# Fitting a nanobody to the helices of a Mesonia DUF4890 protein

A helical surface crowded with lysine and arginine poses a chemical problem. Each of these side chains ends in a positive charge but is mostly hydrocarbon along its length, so a binder can pair with the tip, lie against the stem, or do both. The target here, a DUF4890 domain-containing protein from Mesonia, offered such a surface to a nanobody. All structures and binding effects below were computed, and none is an experimental finding.

Target sequence, possibly one domain of the protein: MKKIILLLIAVFTFQLGQSQYRTDLAEASPRMEARADKQAKKLTKKLALNGEQPLLVKNKLTEFYVKRQEVIDADLSKEEKKKQIKALEINKLKEMRDILTQPQYDQLLKVEREMRQKRLEKRKSKMKAKKH

Starting nanobody: QVQLQESGGGLVQPGGSLRLSCSASGSISSIDVLGWYRQALGKQRELVANISSSGSIHYIDSVKGRFTISRDNAKNMVYLQMNSLKPEDTAVYFCNAYEVVLSGDIEEYDYWGQGTQVTVSS

Co-folded model of the target and the binder:
């Protein structure tokens, strides 16, 4: 370090020290990426995604799983975790509008409703079988 | 359908090394992620490391730089090389296989080995 004075080194270390404990989103785990990849492939077929859309959708789903895990791991009440996860789900759908055409986005909403309906019917069917 | 068997555990002094092996049998072509978990006495099972079929790897912070996960697809093996072992690494180590299935909903399956004991004593 020829003419670099201690002040410049102190400025770099001070800035690094302020950010070295950055509150990063947890790095995507292999399990999060596997979930996102399979969902993105399914949506590519259902929404006729093209160009960069399949990769952009996968990235948004991966970011969602990272953020969701941070909420799960946080020191928060069960009720607060449910509230924040619901907000993350809503934001995920809003971000999809930036990637999808309007027809593709309308189809996404239809897919989401169909999956919700299937979960409700599966739950009803299990409850009926249990009572008999 | 996937059967997992761990080996390579044992007693080692602090600073020592061990290599854990996990053999997988059955239909492993559908497995998305292979991994190692550990459970210390009186604690919950925790992740140690994961490796995907595409080679994506994750370690927990406490083992980063000391442990290395790898896989040998030809032999259906996954390994955990453990260097610079510490007493806090003492646990039963479990091999895990993780599968994502899209059958309407997203379904997630975990397959576990029986575990192998690692003891690091001073």
């Amino acid at each position: 370090m020829k003419k670099i004075i201690l002040l410049l080194i102190a400025v770099f270390t001070f800035q690094l020290g302020q950010s070295q404990y950055r509150t990063d989103l947890a790095e995507a785990s292999p399990r999060m990426e596997a979930r996102a990849d399979k969902q993105a492939k399914k949506l590519t077929k259902k929404l006729a995604l093209n160009g960069e859309q399949p990769l952009l959708v996968k990235n948004k789903l991966t970011e969602f799983y990272v953020k969701r895990q941070e909420v799960i791991d946080a020191d928060l009440s069960k009720e607060e975790k449910k509230k924040q996860i619901k907000a993350l789900e809503i934001n995920k759908l809003k971000e999809m509008r930036d990637i999808l055409t309007q027809p593709q986005y309308d189809q996404l909403l239809k897919v989401e409703r169909e999956m919700r309906q299937k979960r409700l019917e599966k739950r009803k069917s299990k409850m009926k079988a249990k009572k008999h | 359908q996937v059967q997992l068997q761990e080996s390579g555990g044992g007693l080692v002094q602090p600073g020592g090394s061990l290599r854990l092996s996990c053999s997988a049998s059955g239909s492993i072509s559908s497995i998305d992620v292979l991994g190692w978990y550990r459970q210390a006495l009186g604690k919950q099972r925790e992740l140690v490391a994961n490796i995907s079929s595409s080679g994506s790897i994750h370690y927990i912070d406490s083992v980063k730089g000391r442990f290395t996960i790898s896989r040998d697809n030809a032999k259906n093996m996954v390994y955990l090389q453990m260097n610079s072992l510490k007493p806090e690494d003492t646990a039963v180590y479990f091999c895990n296989a993780y599968e994502v299935v899209l059958s309407g909903d997203i379904e997630e399956y975990d397959y576990w080995g029986q575990g192998t004991q690692v003891t690091v004593s001073s």

Numbering is sequential along each chain, with no antibody scheme. Each trial made swaps in the parent sequence, meaning the best nanobody so far, and was compared with it.

At the start, the nanobody's Asp32, Asp105, Glu107, Glu108 and Asp110 formed salt bridges with target Lys38, Arg119, Lys122, Arg35 and Arg31, respectively. Its Val33, Asn50 and His58 lay against target Pro30.

## Trial 1: N50V

With N50V in CDR2, predicted binding was weaker, and the parent stayed. Valine rested on target Pro30 as asparagine had, but the pose shifted. Binder Val33 lost contact with target Arg31, and binder Ser56 lost its hydrogen bond to target Glu33. The branched side chain may have fitted this spot less well.

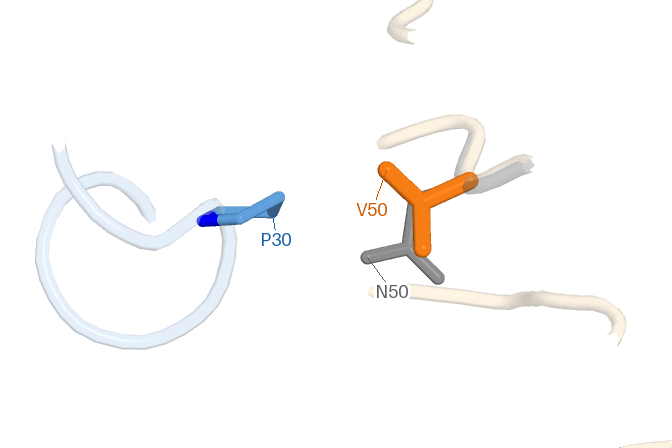
N50V beside target Pro30, with the old binder laid onto the new pose; in close-ups, old side chains are gray, new ones orange and target residues blue. Dashes in these pictures mark polar contacts in a single prediction; the discussion ignores those that don't recur across predictions.

## Trial 2: S52I + Y98F + S103G

S52I + Y98F + S103G ranked worse and was dropped. Ile52 in CDR2 extended serine's faint contact with target Pro30 and reached Glu33. In CDR3, Phe98 kept tyrosine's place on target Arg31, and Gly103 grazed Met115. However, the pose moved, costing the same contacts as in trial 1 and the hydrogen bond from framework Tyr37 to target Arg31.

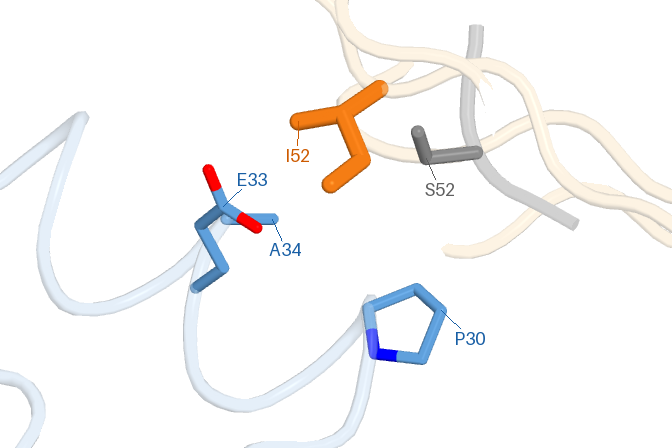
S52I with target Pro30, Glu33 and Ala34.

## Trial 3: L102I + I106L + D110E

The CDR3 set L102I + I106L + D110E was predicted to be harmless, but did not replace the parent. Ile102 added target Gln39 to its contacts with Lys38 and Lys42, Leu106 added Arg35, and Glu110 preserved the Arg31 salt bridge. Each swap conserved its chemistry, which probably explains the tolerance.

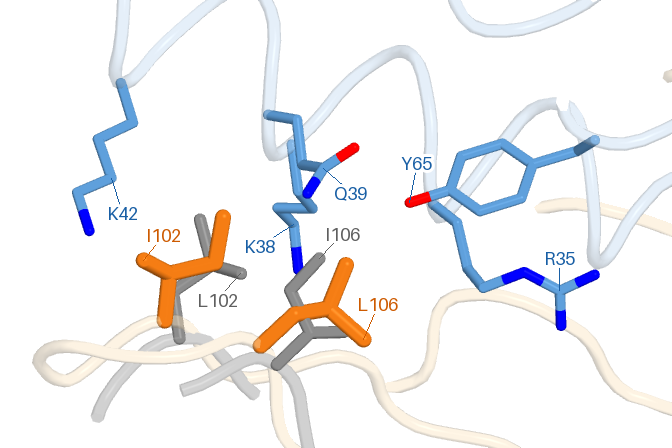
L102I and I106L with target Arg35, Lys38, Gln39, Lys42 and Tyr65.

## Trial 4: G104E

Computed binding went up with G104E, which entered the parent sequence. This CDR3 glycine had only brushed target Lys42 and Met115. Glutamate lay against target Lys118 and made a backbone hydrogen bond to Arg119. It formed no salt bridge despite its basic surroundings, so the benefit may have come from seating the loop against this helix.

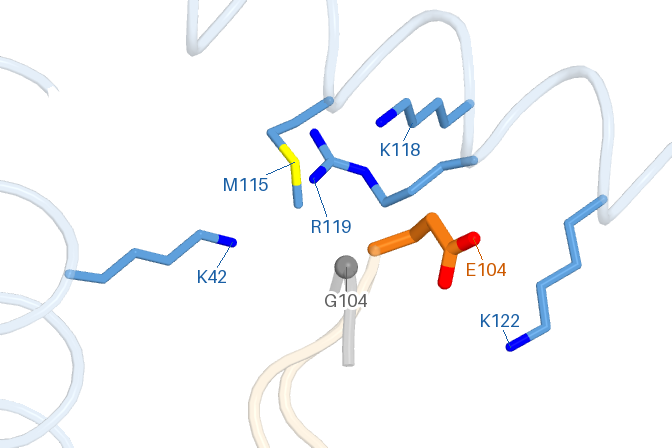
G104E with target Lys42, Met115, Lys118, Arg119 and Lys122.

## Trial 5: N50V + S56D + L102M

N50V + S56D + L102M was predicted to be harmful and was discarded. In CDR2, Asp56 replaced a hydrogen bond to target Glu33 with a probably repulsive meeting of negative charges. Val50 stayed on target Pro30, while Met102 no longer reached Gln39. Binder Tyr37 and Glu104 also lost their hydrogen bonds. Since N50V had ranked worse alone, the charge clash need not be the whole explanation.

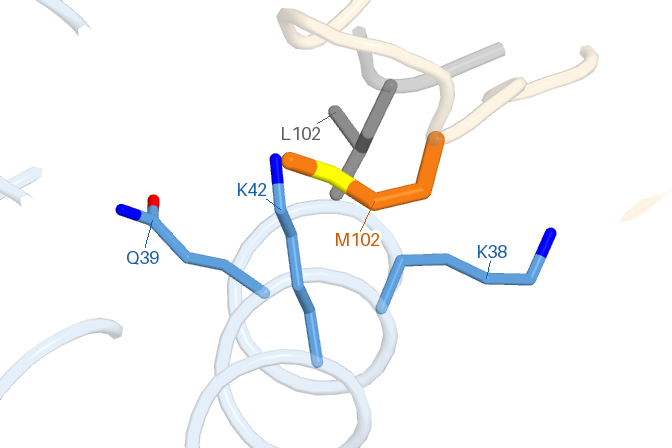
L102M with target Lys38, Gln39 and Lys42.

## Trial 6: I57L + I106Y + E108L

I57L + I106Y + E108L ranked far worse, leaving the parent in place. No reliable pose emerged. Previously, Ile57 in CDR2 had skimmed target Pro30, while Ile106 and Glu108 both engaged target Arg35. Leucine cannot replace glutamate's salt bridge, and tyrosine may have crowded the site, but neither explanation was tested alone.

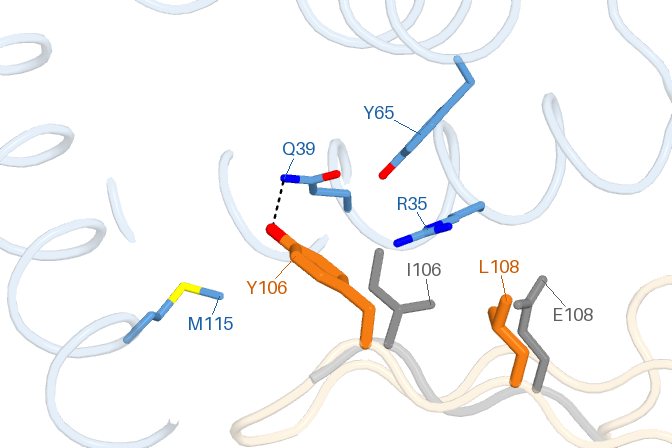
I106Y and E108L with target Arg35, Gln39, Tyr65 and Met115.

## Trial 7: V33F + S103Y + E104P

Predicted binding was much weaker with V33F + S103Y + E104P, and the set was rejected. The model could not place this variant with confidence. Aromatic rings replaced Val33 in CDR1, which had nestled against target Pro30 and Arg31, and Ser103, near target Lys42 and Met115. Their bulk may have been too much, although proline also constrained the CDR3 backbone.

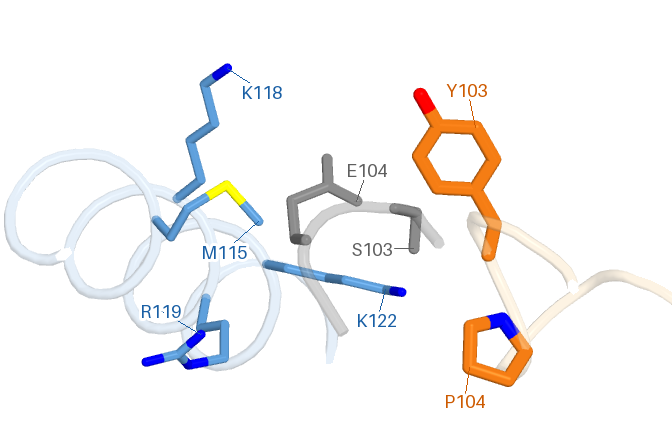
E104P and S103Y, laid onto the earlier design's pose, with target Met115, Lys118, Arg119 and Lys122.

## Trial 8: S56N

S56N left computed binding about level, so serine stayed. Both side chains are neutral hydrogen-bond donors, and both bonded to target Glu33, apparently to similar effect.

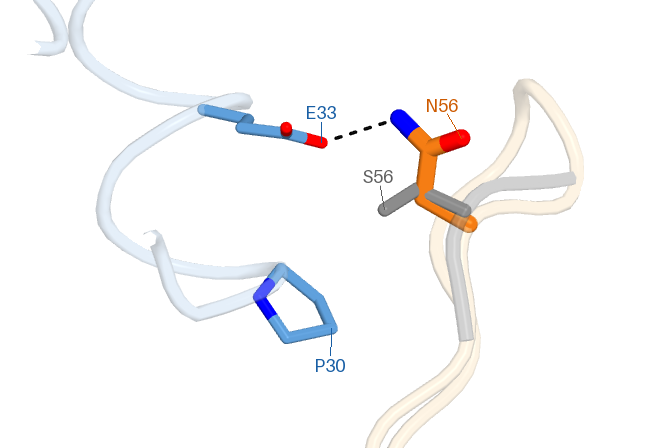
S56N with target Pro30 and Glu33.

## Trial 9: D32F + N50D + D105S

Computed binding went down sharply with D32F + N50D + D105S, which was not kept. Phe32 in CDR1 gave up the salt bridge to target Lys38, and Ser105 in CDR3 left Arg119; neither found a steady partner. Asp50 remained on target Pro30, a nonpolar neighbor for a charge. The pose shifted, and binder Val100 and Glu104 lost backbone hydrogen bonds.

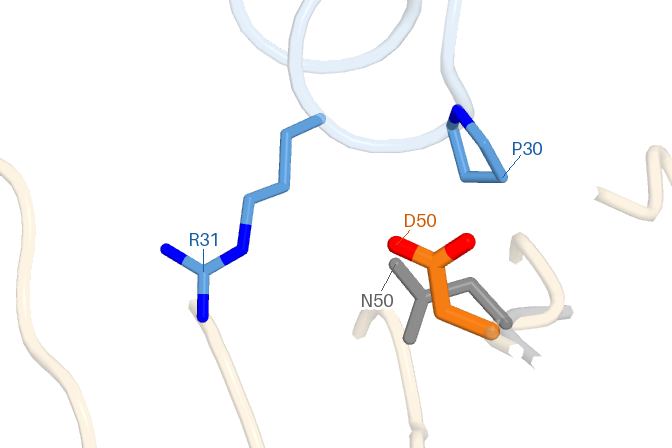
N50D with target Pro30 and Arg31.

## Trial 10: E104Q

E104Q ranked worse, and glutamate was retained. Glutamine still leaned on target Lys118, but its backbone hydrogen bond went to Lys42 instead of Arg119. With side-chain size almost unchanged, the lost charge or an altered loop position may have been responsible.

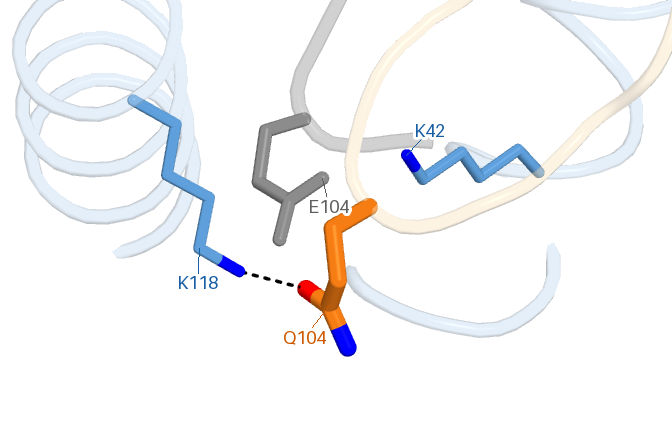
E104Q with target Lys42 and Lys118, the old binder laid onto the new pose.

## Trial 11: I51V + S56R + S103G

With I51V + S56R + S103G, predicted binding was stronger, and this became the parent sequence. Where serine had offered a hydrogen bond, Arg56 formed a salt bridge with target Glu33. It also lay across target Ala28 and Pro30 and hydrogen-bonded to the backbone of Leu25 and Ala28. Binder Ser52 and Ser54 gained bonds to target Glu33, although binder Glu104 lost its bond to Arg119.

Val51 in CDR2 and Gly103 touched the target only lightly. Arginine's reach and hydrogen-bond donors make it the likeliest contributor, but it was never tested alone.

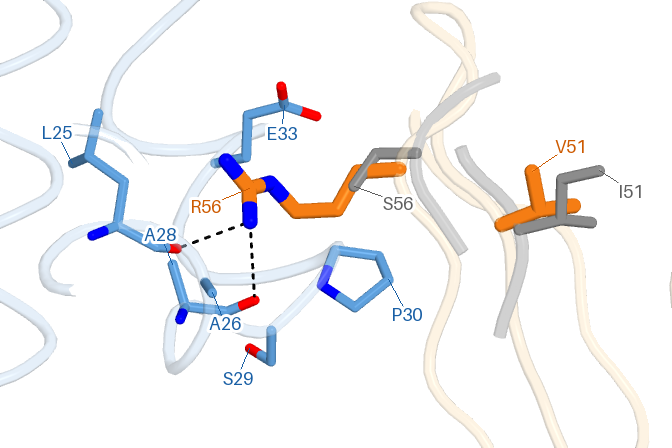
S56R and I51V with target Leu25, Ala26, Ala28, Ser29, Pro30 and Glu33.

## Trial 12: E104Q + D105T + I106R

E104Q + D105T + I106R made little difference to predicted binding, and the parent stood. Gln104 left target Lys118, Thr105 traded the Arg119 salt bridge for a hydrogen bond to Lys122, and Arg106 had no steady contact. A new salt bridge from binder Glu107 to target Arg35 may have compensated.

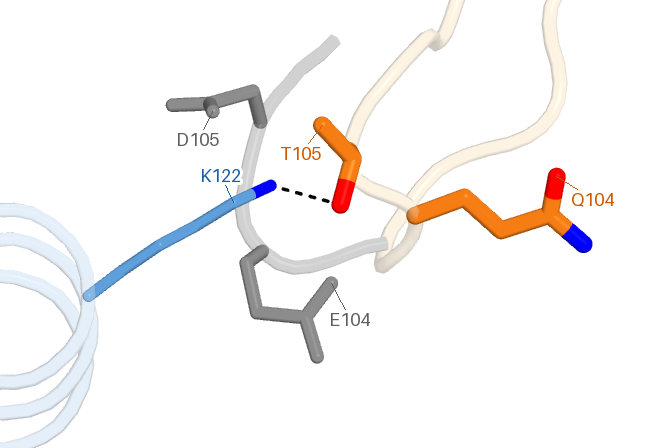
D105T and E104Q with target Lys122, the old binder laid onto the new pose.

## Trial 13: V51I + E104G + I106P

V51I + E104G + I106P was predicted to be very harmful and was set aside. Ile51 grazed target Pro30 as valine had, Gly104 kept only a faint touch on Lys118, and Pro106 slipped away from Arg35. These modest changes do not explain so large a drop. Glycine and proline may have altered the loop's preferred shape.

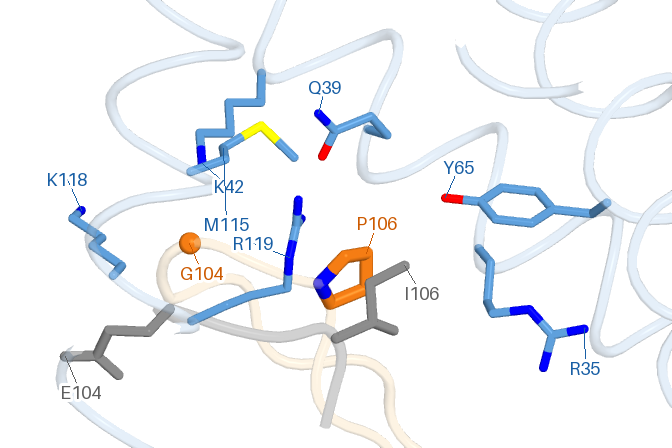
E104G and I106P with target Arg35, Gln39, Lys42, Tyr65, Met115, Lys118 and Arg119.

## Trial 14: I57V + Y98W + E104P

I57V + Y98W + E104P ranked better, and all were carried forward. Pro104 lay against both target Lys118 and Arg119 and restored the backbone bond to Arg119. Its rigid ring may suit those hydrocarbon stems, and its presence here suggests that proline alone did not explain trial 7.

Trp98 offered target Arg31 a broader aromatic face, Val57 stayed peripheral, and binder Arg56 lost its salt bridge. The gain cannot be assigned to one swap.

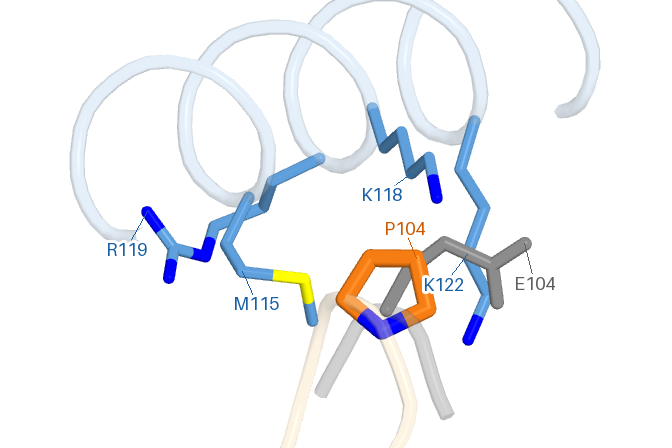
E104P with target Met115, Lys118, Arg119 and Lys122.

## Trial 15: N50L + S52Y + S54N

Computed binding went down with the CDR2 set N50L + S52Y + S54N, so the parent was unchanged. Leu50 and Tyr52 both covered target Pro30, but positions 52 and 54 lost their hydrogen bonds to target Glu33. Binder Val33 and Tyr37 also lost their contacts, perhaps displaced by the added bulk. Regaining the binder's Arg56 salt bridge was not enough.

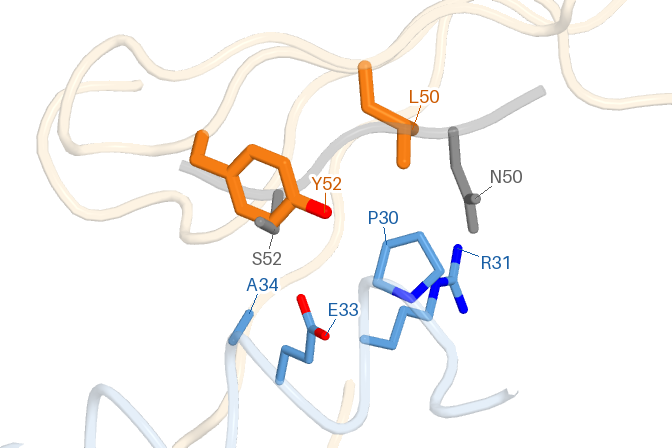
S52Y and N50L with target Pro30, Arg31, Glu33 and Ala34.

## Trial 16: V33G

V33G ranked about the same and was not adopted. Glycine gave up valine's contacts with target Pro30 and Arg31, while binder Trp98 picked up Pro30, possibly covering the loss.

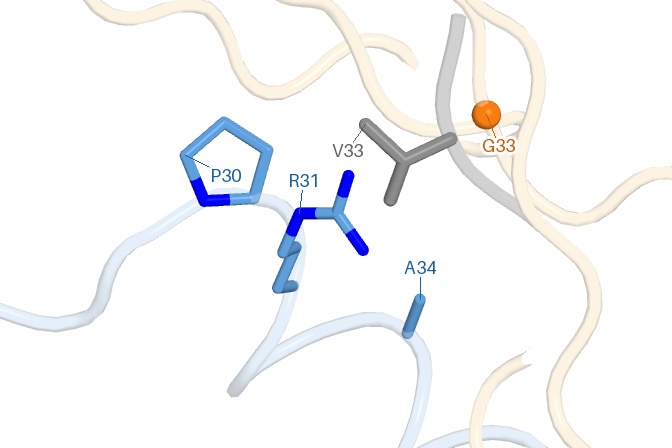
V33G with target Pro30, Arg31 and Ala34.

## The resulting design

The best design came from trial 14 and differed from the start by I51V + S56R + I57V + Y98W + S103G + G104P. It ranked far better than the starting nanobody, with a confidently predicted interface.

Final nanobody: QVQLQESGGGLVQPGGSLRLSCSASGSISSIDVLGWYRQALGKQRELVANVSSSGRVHYIDSVKGRFTISRDNAKNMVYLQMNSLKPEDTAVYFCNAWEVVLGPDIEEYDYWGQGTQVTVSS

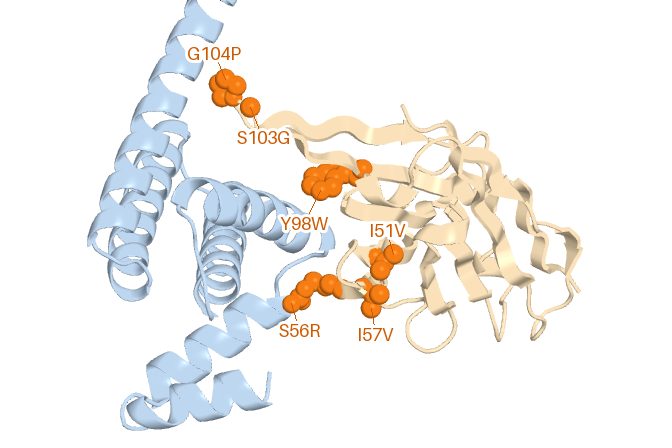
The whole final complex, with the target pale blue, the binder pale orange and side chains that differ from the start as orange spheres.

## What this target wants from a binder

The predictions favored acidic partners for the target's basic tips: binder Asp32 for Lys38, Asp110 (or glutamate) for Arg31, Glu108 for Arg35, and Asp105 and Glu107 for Lys122. Along the stems they favored nonpolar groups: Trp98 on target Arg31, Val100 and Leu102 around Lys38, and Pro104 on Lys118 and Arg119. Backbone hydrogen bonds from binder positions 100, 102 and 104 accompanied that packing.

Around target Pro30 and Glu33, the favored arrangement was Asn50 with hydrogen-bond donors: small serines at binder positions 52 and 54, and a long arginine at 56. Every variant that kept a pose but lost the bond from binder Tyr37 to target Arg31 ranked worse.

The predictions argued against valine at binder position 50. More tentatively, because the evidence came from combined swaps, they disfavored bulk at 33, 52 and 103, an acid at 56, tyrosine or proline at 106, and removing the charge at 32 or 108.